Interviewer: Which surface of the target, an antirestriction protein from Aeromonas veronii, does this nanobody cover?

The target sequence is MLSIRGGSWEYCEDSLTGTWYMRPVDTSQSIHIAVFGNFFDEKVSPDAAGVIVTLFALNTLCYRFQNEPKVFEAFERLKEFAAKHQEGGAIYRAID

The starting nanobody is QVQLQESGGGLVQAGGSLRLSCAASGTNLSDNIVGWYRQAPGKERELVAGILSATVTLYADSVKSRFTISRDNAKNTVYLQMNSLKPEDTAVYYCAALDFAAGGEEYWGQGTQVTVSS

Computed backbone of the complex, before any changes:
């Protein structure tokens, strides 16, 4: 996993697949994430938090740029990455 | 030109409440991940809370249940409601926004001081 730091969020990329996401730079502690409507309110690692937040951001961009296959492809790749993640259960419950 | 302006800091007794505001111009905060960060003297800056859209919020473990982040899209403003304040919450609080629609540009406010006395 290739990680590029900047400010409050860092860019993470799987160089083999081009899957990417942003995660909080402060990785020392768990993060509580709440998703209204999904009844998700759990503590996750900063990495899982980054995957969840990026999935919601990409979903927003998909609606805005609905004719942009690169945005949809990035979203689908990150969902596949999430399915194999150590915290994949929590991630999929958050985005359900 | 994007600008973020924090307000609402000040001196408050332990157990008290404050509401911080982060008003934005030059970008729509609904297109951003918006976070509150704090830095106490001699300490590294740390994430306090974050919001993406109306539906996703994040909290550091130390402030969960005491602090609430929210957004008012009509005012292009993000709020941090801070309840049950403790002396260890004393810090400069910064608002920061990451604009996903503009290629990940990141913007910071100048900070607002929060001081919690016993």
């Amino acid at each position: 996993m290739l990680s590029i730091r900047g400010g409050s969020w860092e860019y993470c990329e799987d160089s083999l697949t081009g899957t990417w996401y942003m995660r909080p730079v402060d990785t020392s502690q768990s993060i509580h994430i709440a998703v209204f409507g999904n009844f998700f309110d759990e503590k996750v690692s900063p990495d899982a938090a980054g995957v969840i937040v990026t999935l919601f951001a990409l979903n927003t961009l998909c609606y805005r740029f609905q004719n942009e296959p690169k945005v949809f492809e990035a979203f689908e790749r990150l969902k596949e990455f999430a399915a194999k993640h150590q915290e994949g259960g929590a991630i999929y419950r958050a985005i359900d | 030109q994007v600008q973020l302006q924090e307000s609402g800091g000040g001196l408050v007794q332990a157990g008290g409440s404050l509401r911080l505001s982060c008003a934005a111009s030059g970008t729509n905060l609904s297109d951003n991940i918006v976070g509150w960060y704090r830095q106490a003297p001699g300490k590294e800056r740390e994430l306090v809370a974050g919001i993406l859209s109306a539906t996703v919020t994040l909290y550091a473990d130390s402030v969960k249940s005491r602090f609430t982040i929210s957004r008012d899209n009509a005012k292009n403003t993000v709020y941090l409601q801070m309840n049950s304040l403790k002396p260890e919450d004393t810090a400069v609080y910064y608002c920061a926004a990451l604009d996903f629609a503009a290629g990940g540009e990141e913007y910071w406010g100048q900070g607002t001081q929060v001081t919690v006395s016993s």

Designer: It covers a patch of strands, a neighboring helix and nearby loops. Numbering sequentially along each chain, without an antibody scheme, CDR2 makes backbone hydrogen bonds with target His32, Ala34 and Phe36. CDR1 reaches target Arg64, while CDR3 touches the helix and target Ser8 and Trp9. All structures and binding effects here, however plausible, are computed rather than measured.

Interviewer: Each step builds on the current lead, the best design so far. How would you classify binder Asp31 to Asn with Val56 to Ile?

Designer: As strongly affinity-reducing, in the prediction. Binder Asp31 forms a salt bridge with target Arg64, and Val56 rests against target Phe56. The variant has no reliable pose, so losing the charge is only a possible cause. The starting design stays.

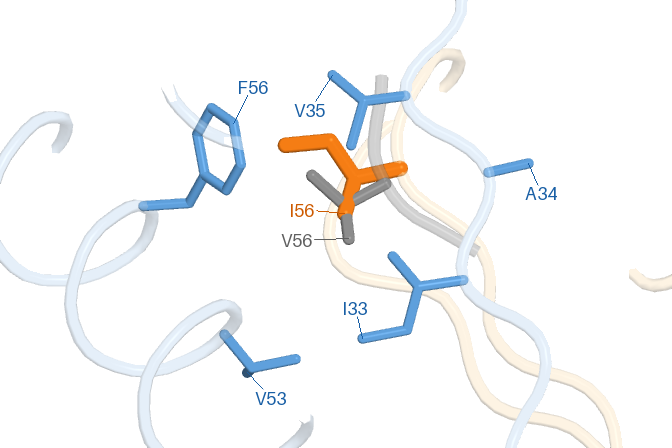
Binder Val56 to Ile near target Val35 and Phe56, with the old side chain gray, the new one orange and target residues blue. In every panel, a dashed line is a polar contact in that particular model; the discussion ignores those that don't recur across predictions.

Interviewer: What's the verdict on Leu52 to Ile with Phe100 to Met?

Designer: Detrimental to predicted binding. The pose shifts: binder position 52 leaves target Val53, Phe56 and Ala57 for Trp20. Met100 keeps target Ala57 but trades Leu61 for residues including Trp9 and Met22. Binder Leu58 also loses packing, so the new contacts apparently fail to replace the old.

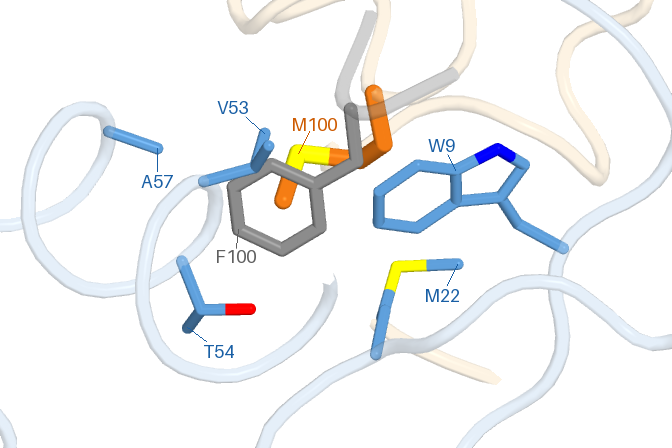
Binder Phe100 to Met near target Trp9, Met22 and Ala57, with the old binder laid onto the new pose.

Interviewer: Does Val56 to Pro with Thr57 to Ser compromise binding?

Designer: No, it's predicted to roughly match the current lead, which stays. Pro56 still touches target Phe56, and Ser57 keeps the hydrogen bond to target Ala34. That bond joins two backbones, which may explain why the side chain can vary.

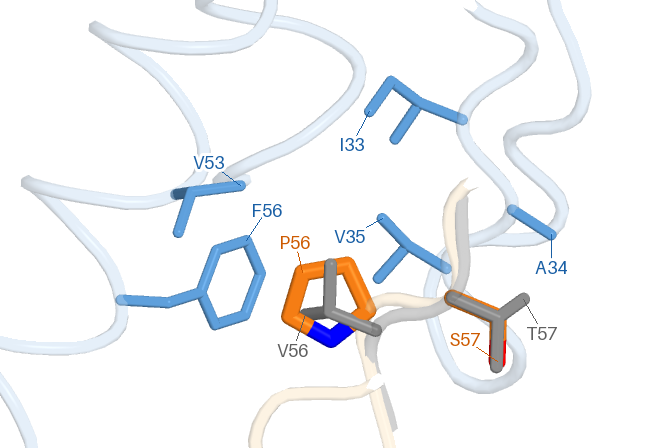
Binder Val56 to Pro and Thr57 to Ser near target Ala34 and Phe56.

Interviewer: True or false: Val34 to Asn with Leu58 to Trp would favor binding.

Designer: True, as modelled, and both swaps carry forward. Trp58 keeps leucine's contacts with target Ile31, Ile33 and Val53, and its larger ring also reaches target Trp9. Binder position 34 makes no lasting target contact either way. Fuller coverage of this hydrophobic patch is a likely explanation, though the swaps aren't separated.

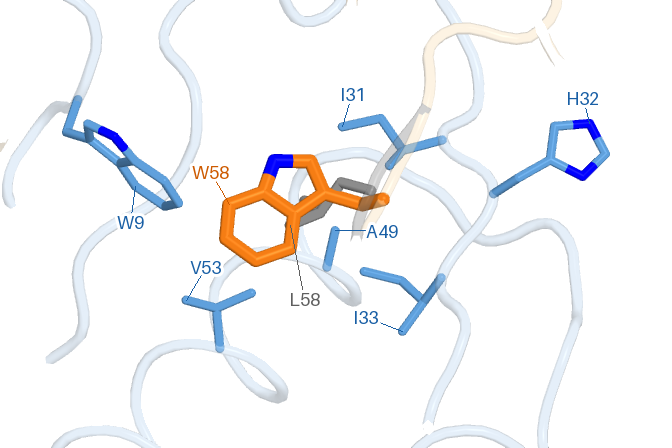
Binder Leu58 to Trp among target Trp9, Ile31, Ile33 and Val53.

Interviewer: Does Trp58 to Leu with Ala102 to Ser leave binding unchanged?

Designer: No, predicted binding goes down. Leu58 holds target Ile31 and Ile33 but loses Trp9 and Val53, while neither residue at binder position 102 steadily touches the target. That supports a contribution from the large ring, and Trp58 stays.

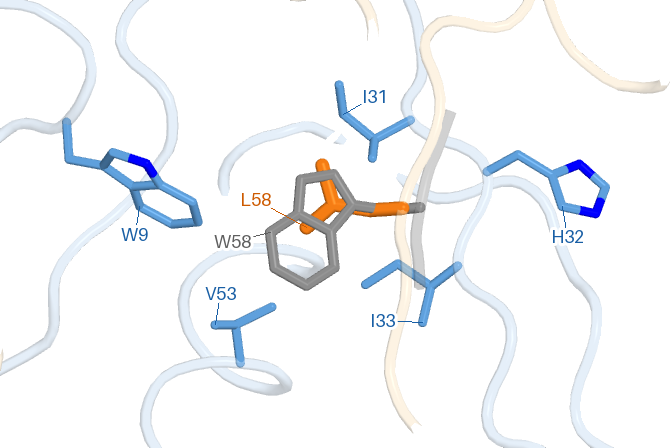
Binder Trp58 to Leu near target Trp9, Ile31 and Ile33.

Interviewer: How would you classify Trp58 to Met with Phe100 to Val?

Designer: As sharply reducing computed affinity. Met58 loses target Ile33 and Val53. In the current lead, Phe100 spans target Ala57, Thr60 and Leu61, whereas valine reaches only Ala57. Thinning both hydrophobic contacts at once probably accounts for the drop.

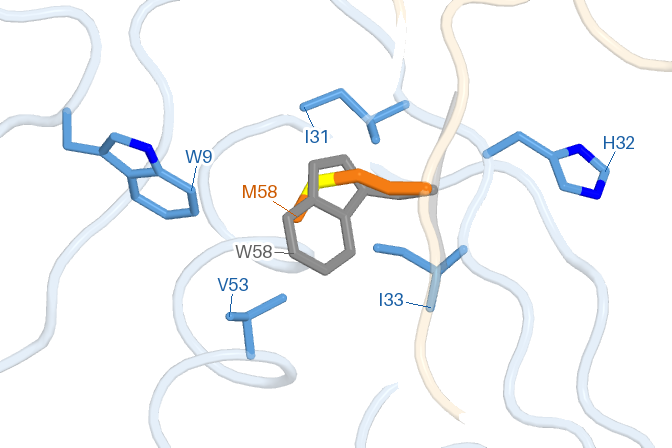
Binder Trp58 to Met near target Trp9, Ile31 and Val53.

Interviewer: Your verdict on Phe100 to Tyr with Glu106 to Leu?

Designer: Very detrimental, by prediction. Glu106 hydrogen-bonds to the backbone and side chain of target Ser8. Leucine's side chain cannot, and it lies against target Arg5 and Gly6 instead. Tyr100 keeps target Ala57 and Leu61 but loses Thr60, so either swap may contribute.

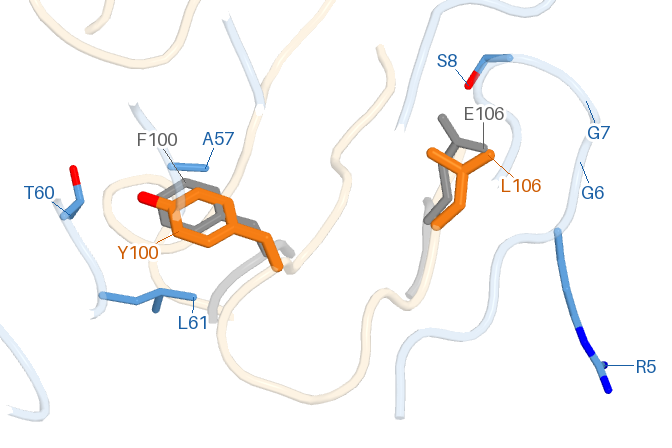
Binder Phe100 to Tyr and Glu106 to Leu near target Arg5, Ser8, Ala57 and Leu61.

Interviewer: Does Thr57 to Phe with Trp58 to Ile compromise binding?

Designer: No, it's a predicted improvement and becomes the current lead. Phe57 keeps the backbone bond to target Ala34, and Ile58 retains target Trp9, Ile33 and Val53 while giving up Ile31. The contacts don't explain the gain, and neither swap can take sole credit.

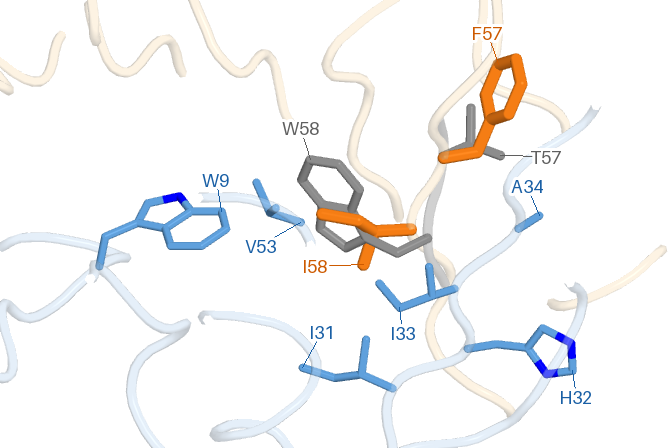
Binder Trp58 to Ile and Thr57 to Phe near target Trp9, Ile33 and Ala34.

Interviewer: True or false: Val56 to Gly with Leu98 to Val would favor binding.

Designer: False; it's expected to disfavor binding heavily. Val56 lies against target Val35 and Phe56, and Leu98 against target Trp9. Both swaps remove nonpolar surface, and glycine may loosen the CDR2 backbone, but the variant cannot be placed well enough to tell.

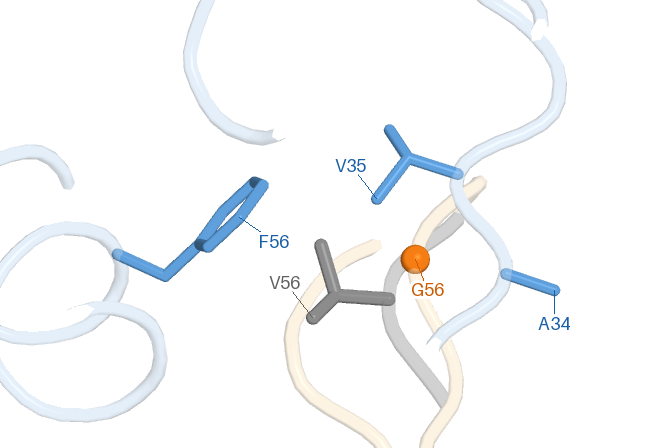
Binder Val56 to Gly near target Val35 and Phe56.

Interviewer: Does Val56 to Thr with Ile58 to Asp leave binding unchanged?

Designer: No, computed binding falls steeply, and no dependable pose emerges. In the old arrangement, Asp58 would put a charge among target Trp9, Ile33 and Val53, and Thr56 a hydroxyl beside target Val35 and Phe56. Stripping water from those polar groups is probably costly.

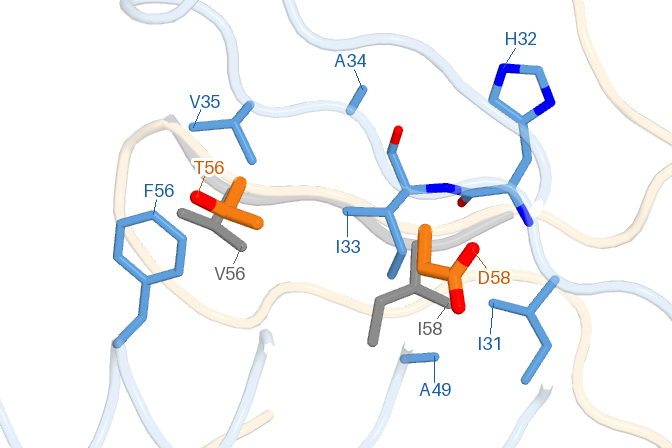
Binder Ile58 to Asp and Val56 to Thr near target Ile33, Val35 and Phe56, with the variant laid onto the earlier design's pose.

Interviewer: How do you classify Asp31 to Gln with Tyr59 to Trp?

Designer: Affinity-reducing, as modelled. Gln31 still touches target Arg64 but cannot form the salt bridge. Trp59 keeps the backbone bond to target His32 and adds packing there and on Ala34. That apparently doesn't offset the missing charge and the contacts lost by binder Ile33, Leu52 and Ile58.

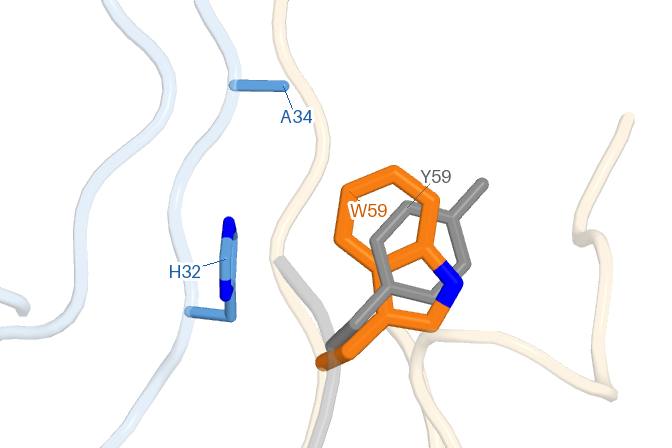
Binder Tyr59 to Trp beside target His32 and Ala34.

Interviewer: And the verdict on Ile58 to Val with Phe100 to Gly?

Designer: Severely detrimental in the prediction, with the pose left uncertain. Glycine removes the ring that covers target Ala57, Thr60 and Leu61, while valine shortens the side chain facing target Trp9 and Val53. Lost hydrophobic packing is a reasonable guess.

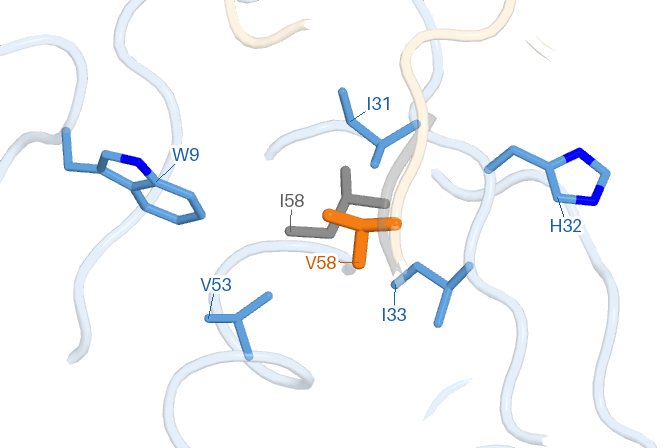
Binder Ile58 to Val near target Trp9, Ile33 and Val53.

Interviewer: Does binder Ile33 to Asp with Leu52 to Pro compromise binding?

Designer: Yes, it's predicted to. Binder Ile33 sits against target Trp9 and Val53, whereas aspartate only grazes Val53. Pro52 touches target Val53 in place of Phe56 and Ala57. A charge seems ill suited to this nonpolar surface, and proline may also strain CDR2.

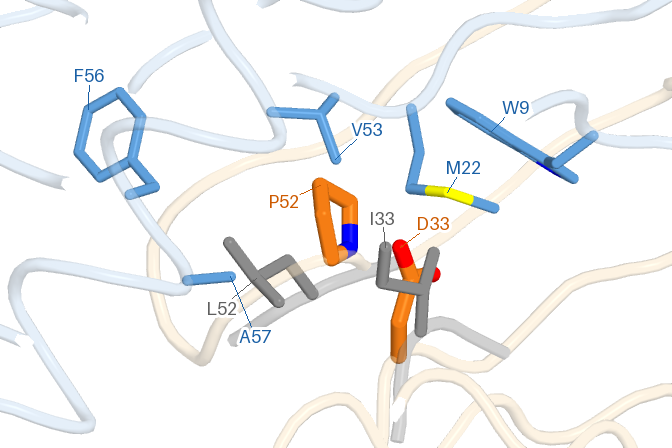
Binder Leu52 to Pro and Ile33 to Asp near target Trp9, Val53 and Phe56.

Interviewer: True or false: Asp31 to Phe with Ile58 to Leu would favor binding.

Designer: False; modelled binding is far weaker. Leu58 keeps isoleucine's contacts and adds target Ile31. Binder Phe31 lies against target Arg64 without pairing with its charge, so the lost salt bridge is the likelier cause.

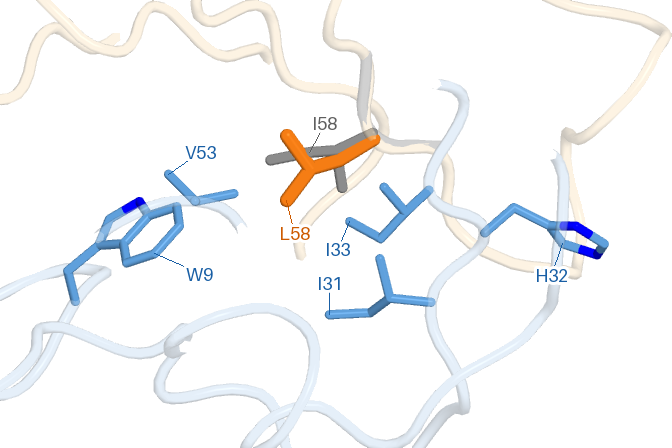
Binder Ile58 to Leu among target Trp9, Ile31, Ile33 and Val53.

Interviewer: Does Asp31 to Ser with Phe57 to Tyr leave binding unchanged?

Designer: No, expected binding drops a long way, and the variant has no trustworthy pose. Tyrosine could in principle keep the backbone bond to target Ala34, but serine cannot keep the salt bridge to target Arg64. That again suggests the charge matters, without ruling out harm from Tyr57.

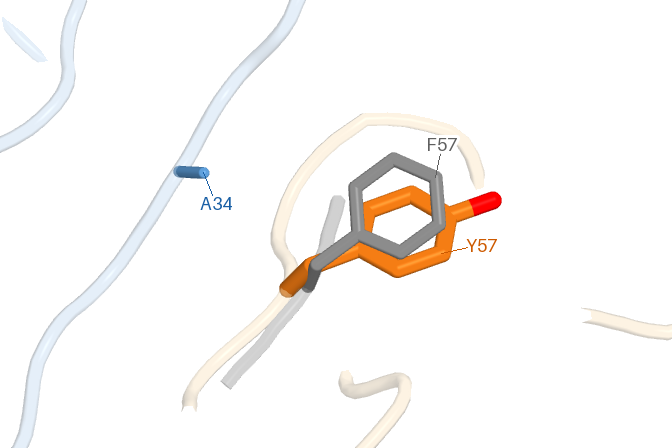
Binder Phe57 to Tyr beside target Ala34, with the variant laid onto the earlier design's pose.

Interviewer: How would you classify Thr55 to Ser with Ile58 to Leu?

Designer: About neutral for predicted affinity, so the current lead stays. Ser55 keeps the backbone bond to target Phe36 but loses the packing there, and Leu58 trades target Trp9 for Ile31. Since leucine is tolerated here, Phe31 looks more responsible for the earlier step that paired them.

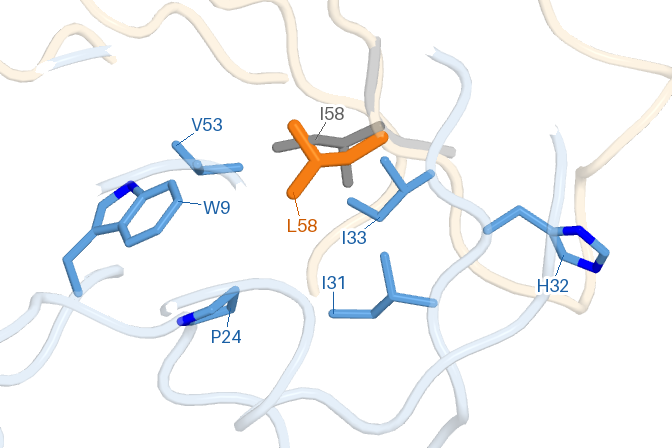
Binder Ile58 to Leu near target Trp9, Ile31 and Ile33.

Interviewer: What's the verdict on Tyr59 to Phe with Phe100 to Leu?

Designer: Detrimental, as computed. Phe59 preserves the backbone bond to target His32, but Leu100 reaches only target Ala57, losing Thr60 and Leu61. Binder Ile33 and Leu52 also shed contacts. Being hydrophobic seems insufficient at position 100, where shape and reach probably matter too.

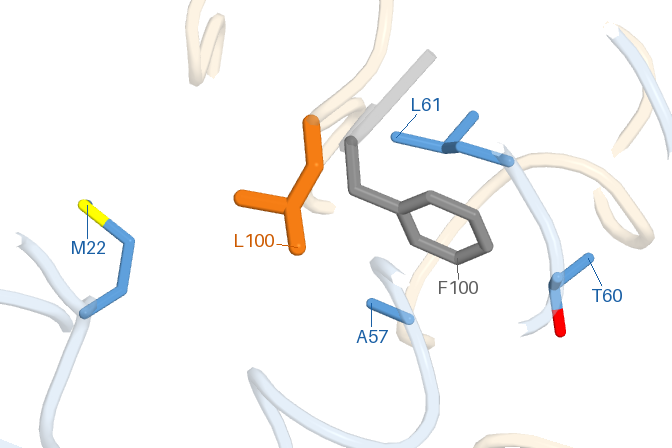
Binder Phe100 to Leu near target Ala57, Thr60 and Leu61.

Interviewer: Does Thr55 to Val with Ile58 to Trp compromise binding?

Designer: No, predicted binding improves, and both swaps join the current lead. Val55 keeps the backbone bond and packing with target Phe36. Trp58 adds target Ile31 to Trp9, Ile33 and Val53, and binder Leu47 gains contact with target Asp26. Broader packing plausibly helps, even though binder Glu46 now sits near the like charge of that aspartate. The swaps' shares remain unresolved.

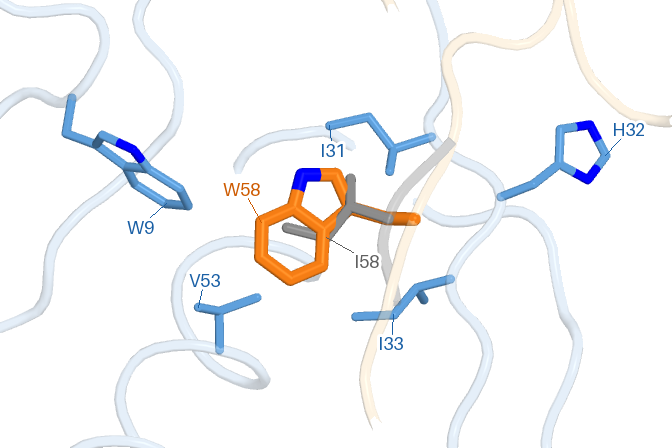
Binder Ile58 to Trp among target Trp9, Ile31, Ile33 and Val53.

Interviewer: True or false: Leu98 to Lys with Glu106 to His would favor binding.

Designer: False; it's predicted to disfavor binding. Lys98 keeps target Trp9 and gains a hydrogen bond to target Tyr11, but loses Met22. His106 still bonds to the backbone of target Ser8, yet both it and binder Tyr37 lose their bonds to that serine's side chain. Those losses may outweigh the new bond.

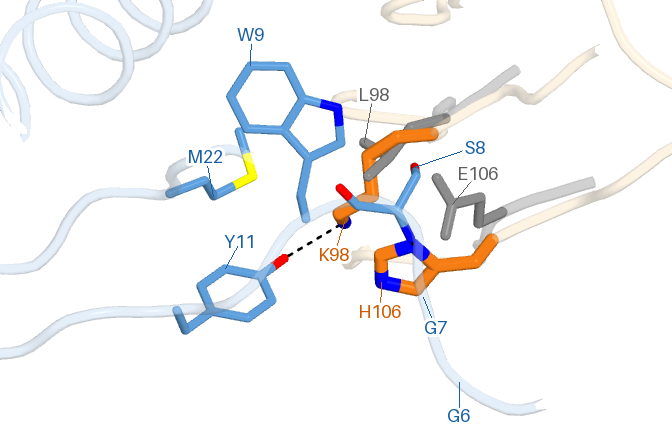
Binder Glu106 to His and Leu98 to Lys near target Ser8, Trp9, Tyr11 and Met22.

Interviewer: Which design comes out best overall?

Designer: The one carrying Val34 to Asn, Thr55 to Val, Thr57 to Phe and Leu58 to Trp. It's predicted to bind far better than the start, with a confidently modelled interface.

Its sequence is QVQLQESGGGLVQAGGSLRLSCAASGTNLSDNINGWYRQAPGKERELVAGILSAVVFWYADSVKSRFTISRDNAKNTVYLQMNSLKPEDTAVYYCAALDFAAGGEEYWGQGTQVTVSS

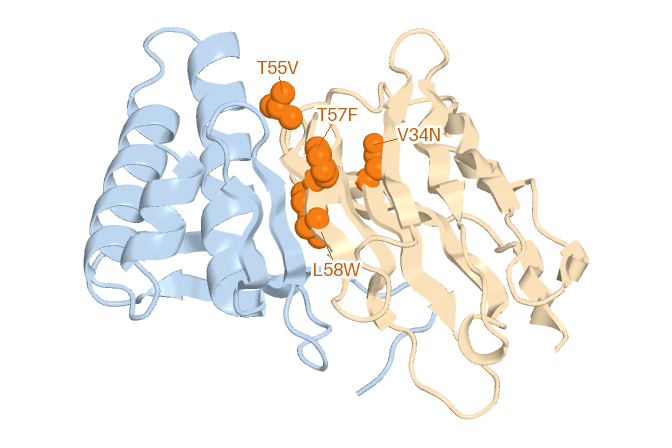
The whole final complex, with the target pale blue, the binder pale orange and side chains that differ from the start as orange spheres.

Interviewer: So what does this target want from a binder?

Designer: The predictions favor a CDR2 whose backbone at positions 55, 57 and 59 pairs with target Phe36, Ala34 and His32, with nonpolar side chains alongside. Tryptophan at binder position 58 covers target Trp9, Ile31, Ile33 and Val53, though isoleucine and leucine can serve. Binder Val55, Phe57 and Asn34 accompany gains, but swaps come in pairs, so individual preferences are inferences.

Elsewhere on the binder, they favor aspartate at 31 for target Arg64, phenylalanine at 100 across the helix, and glutamate at 106 for target Ser8, supported by aliphatic side chains at binder positions 33, 52, 56 and 98. They disfavor removing either acid, replacing Phe100, cutting packing residues down to glycine, or putting charge against the hydrophobic surface around target Trp9 and Val53.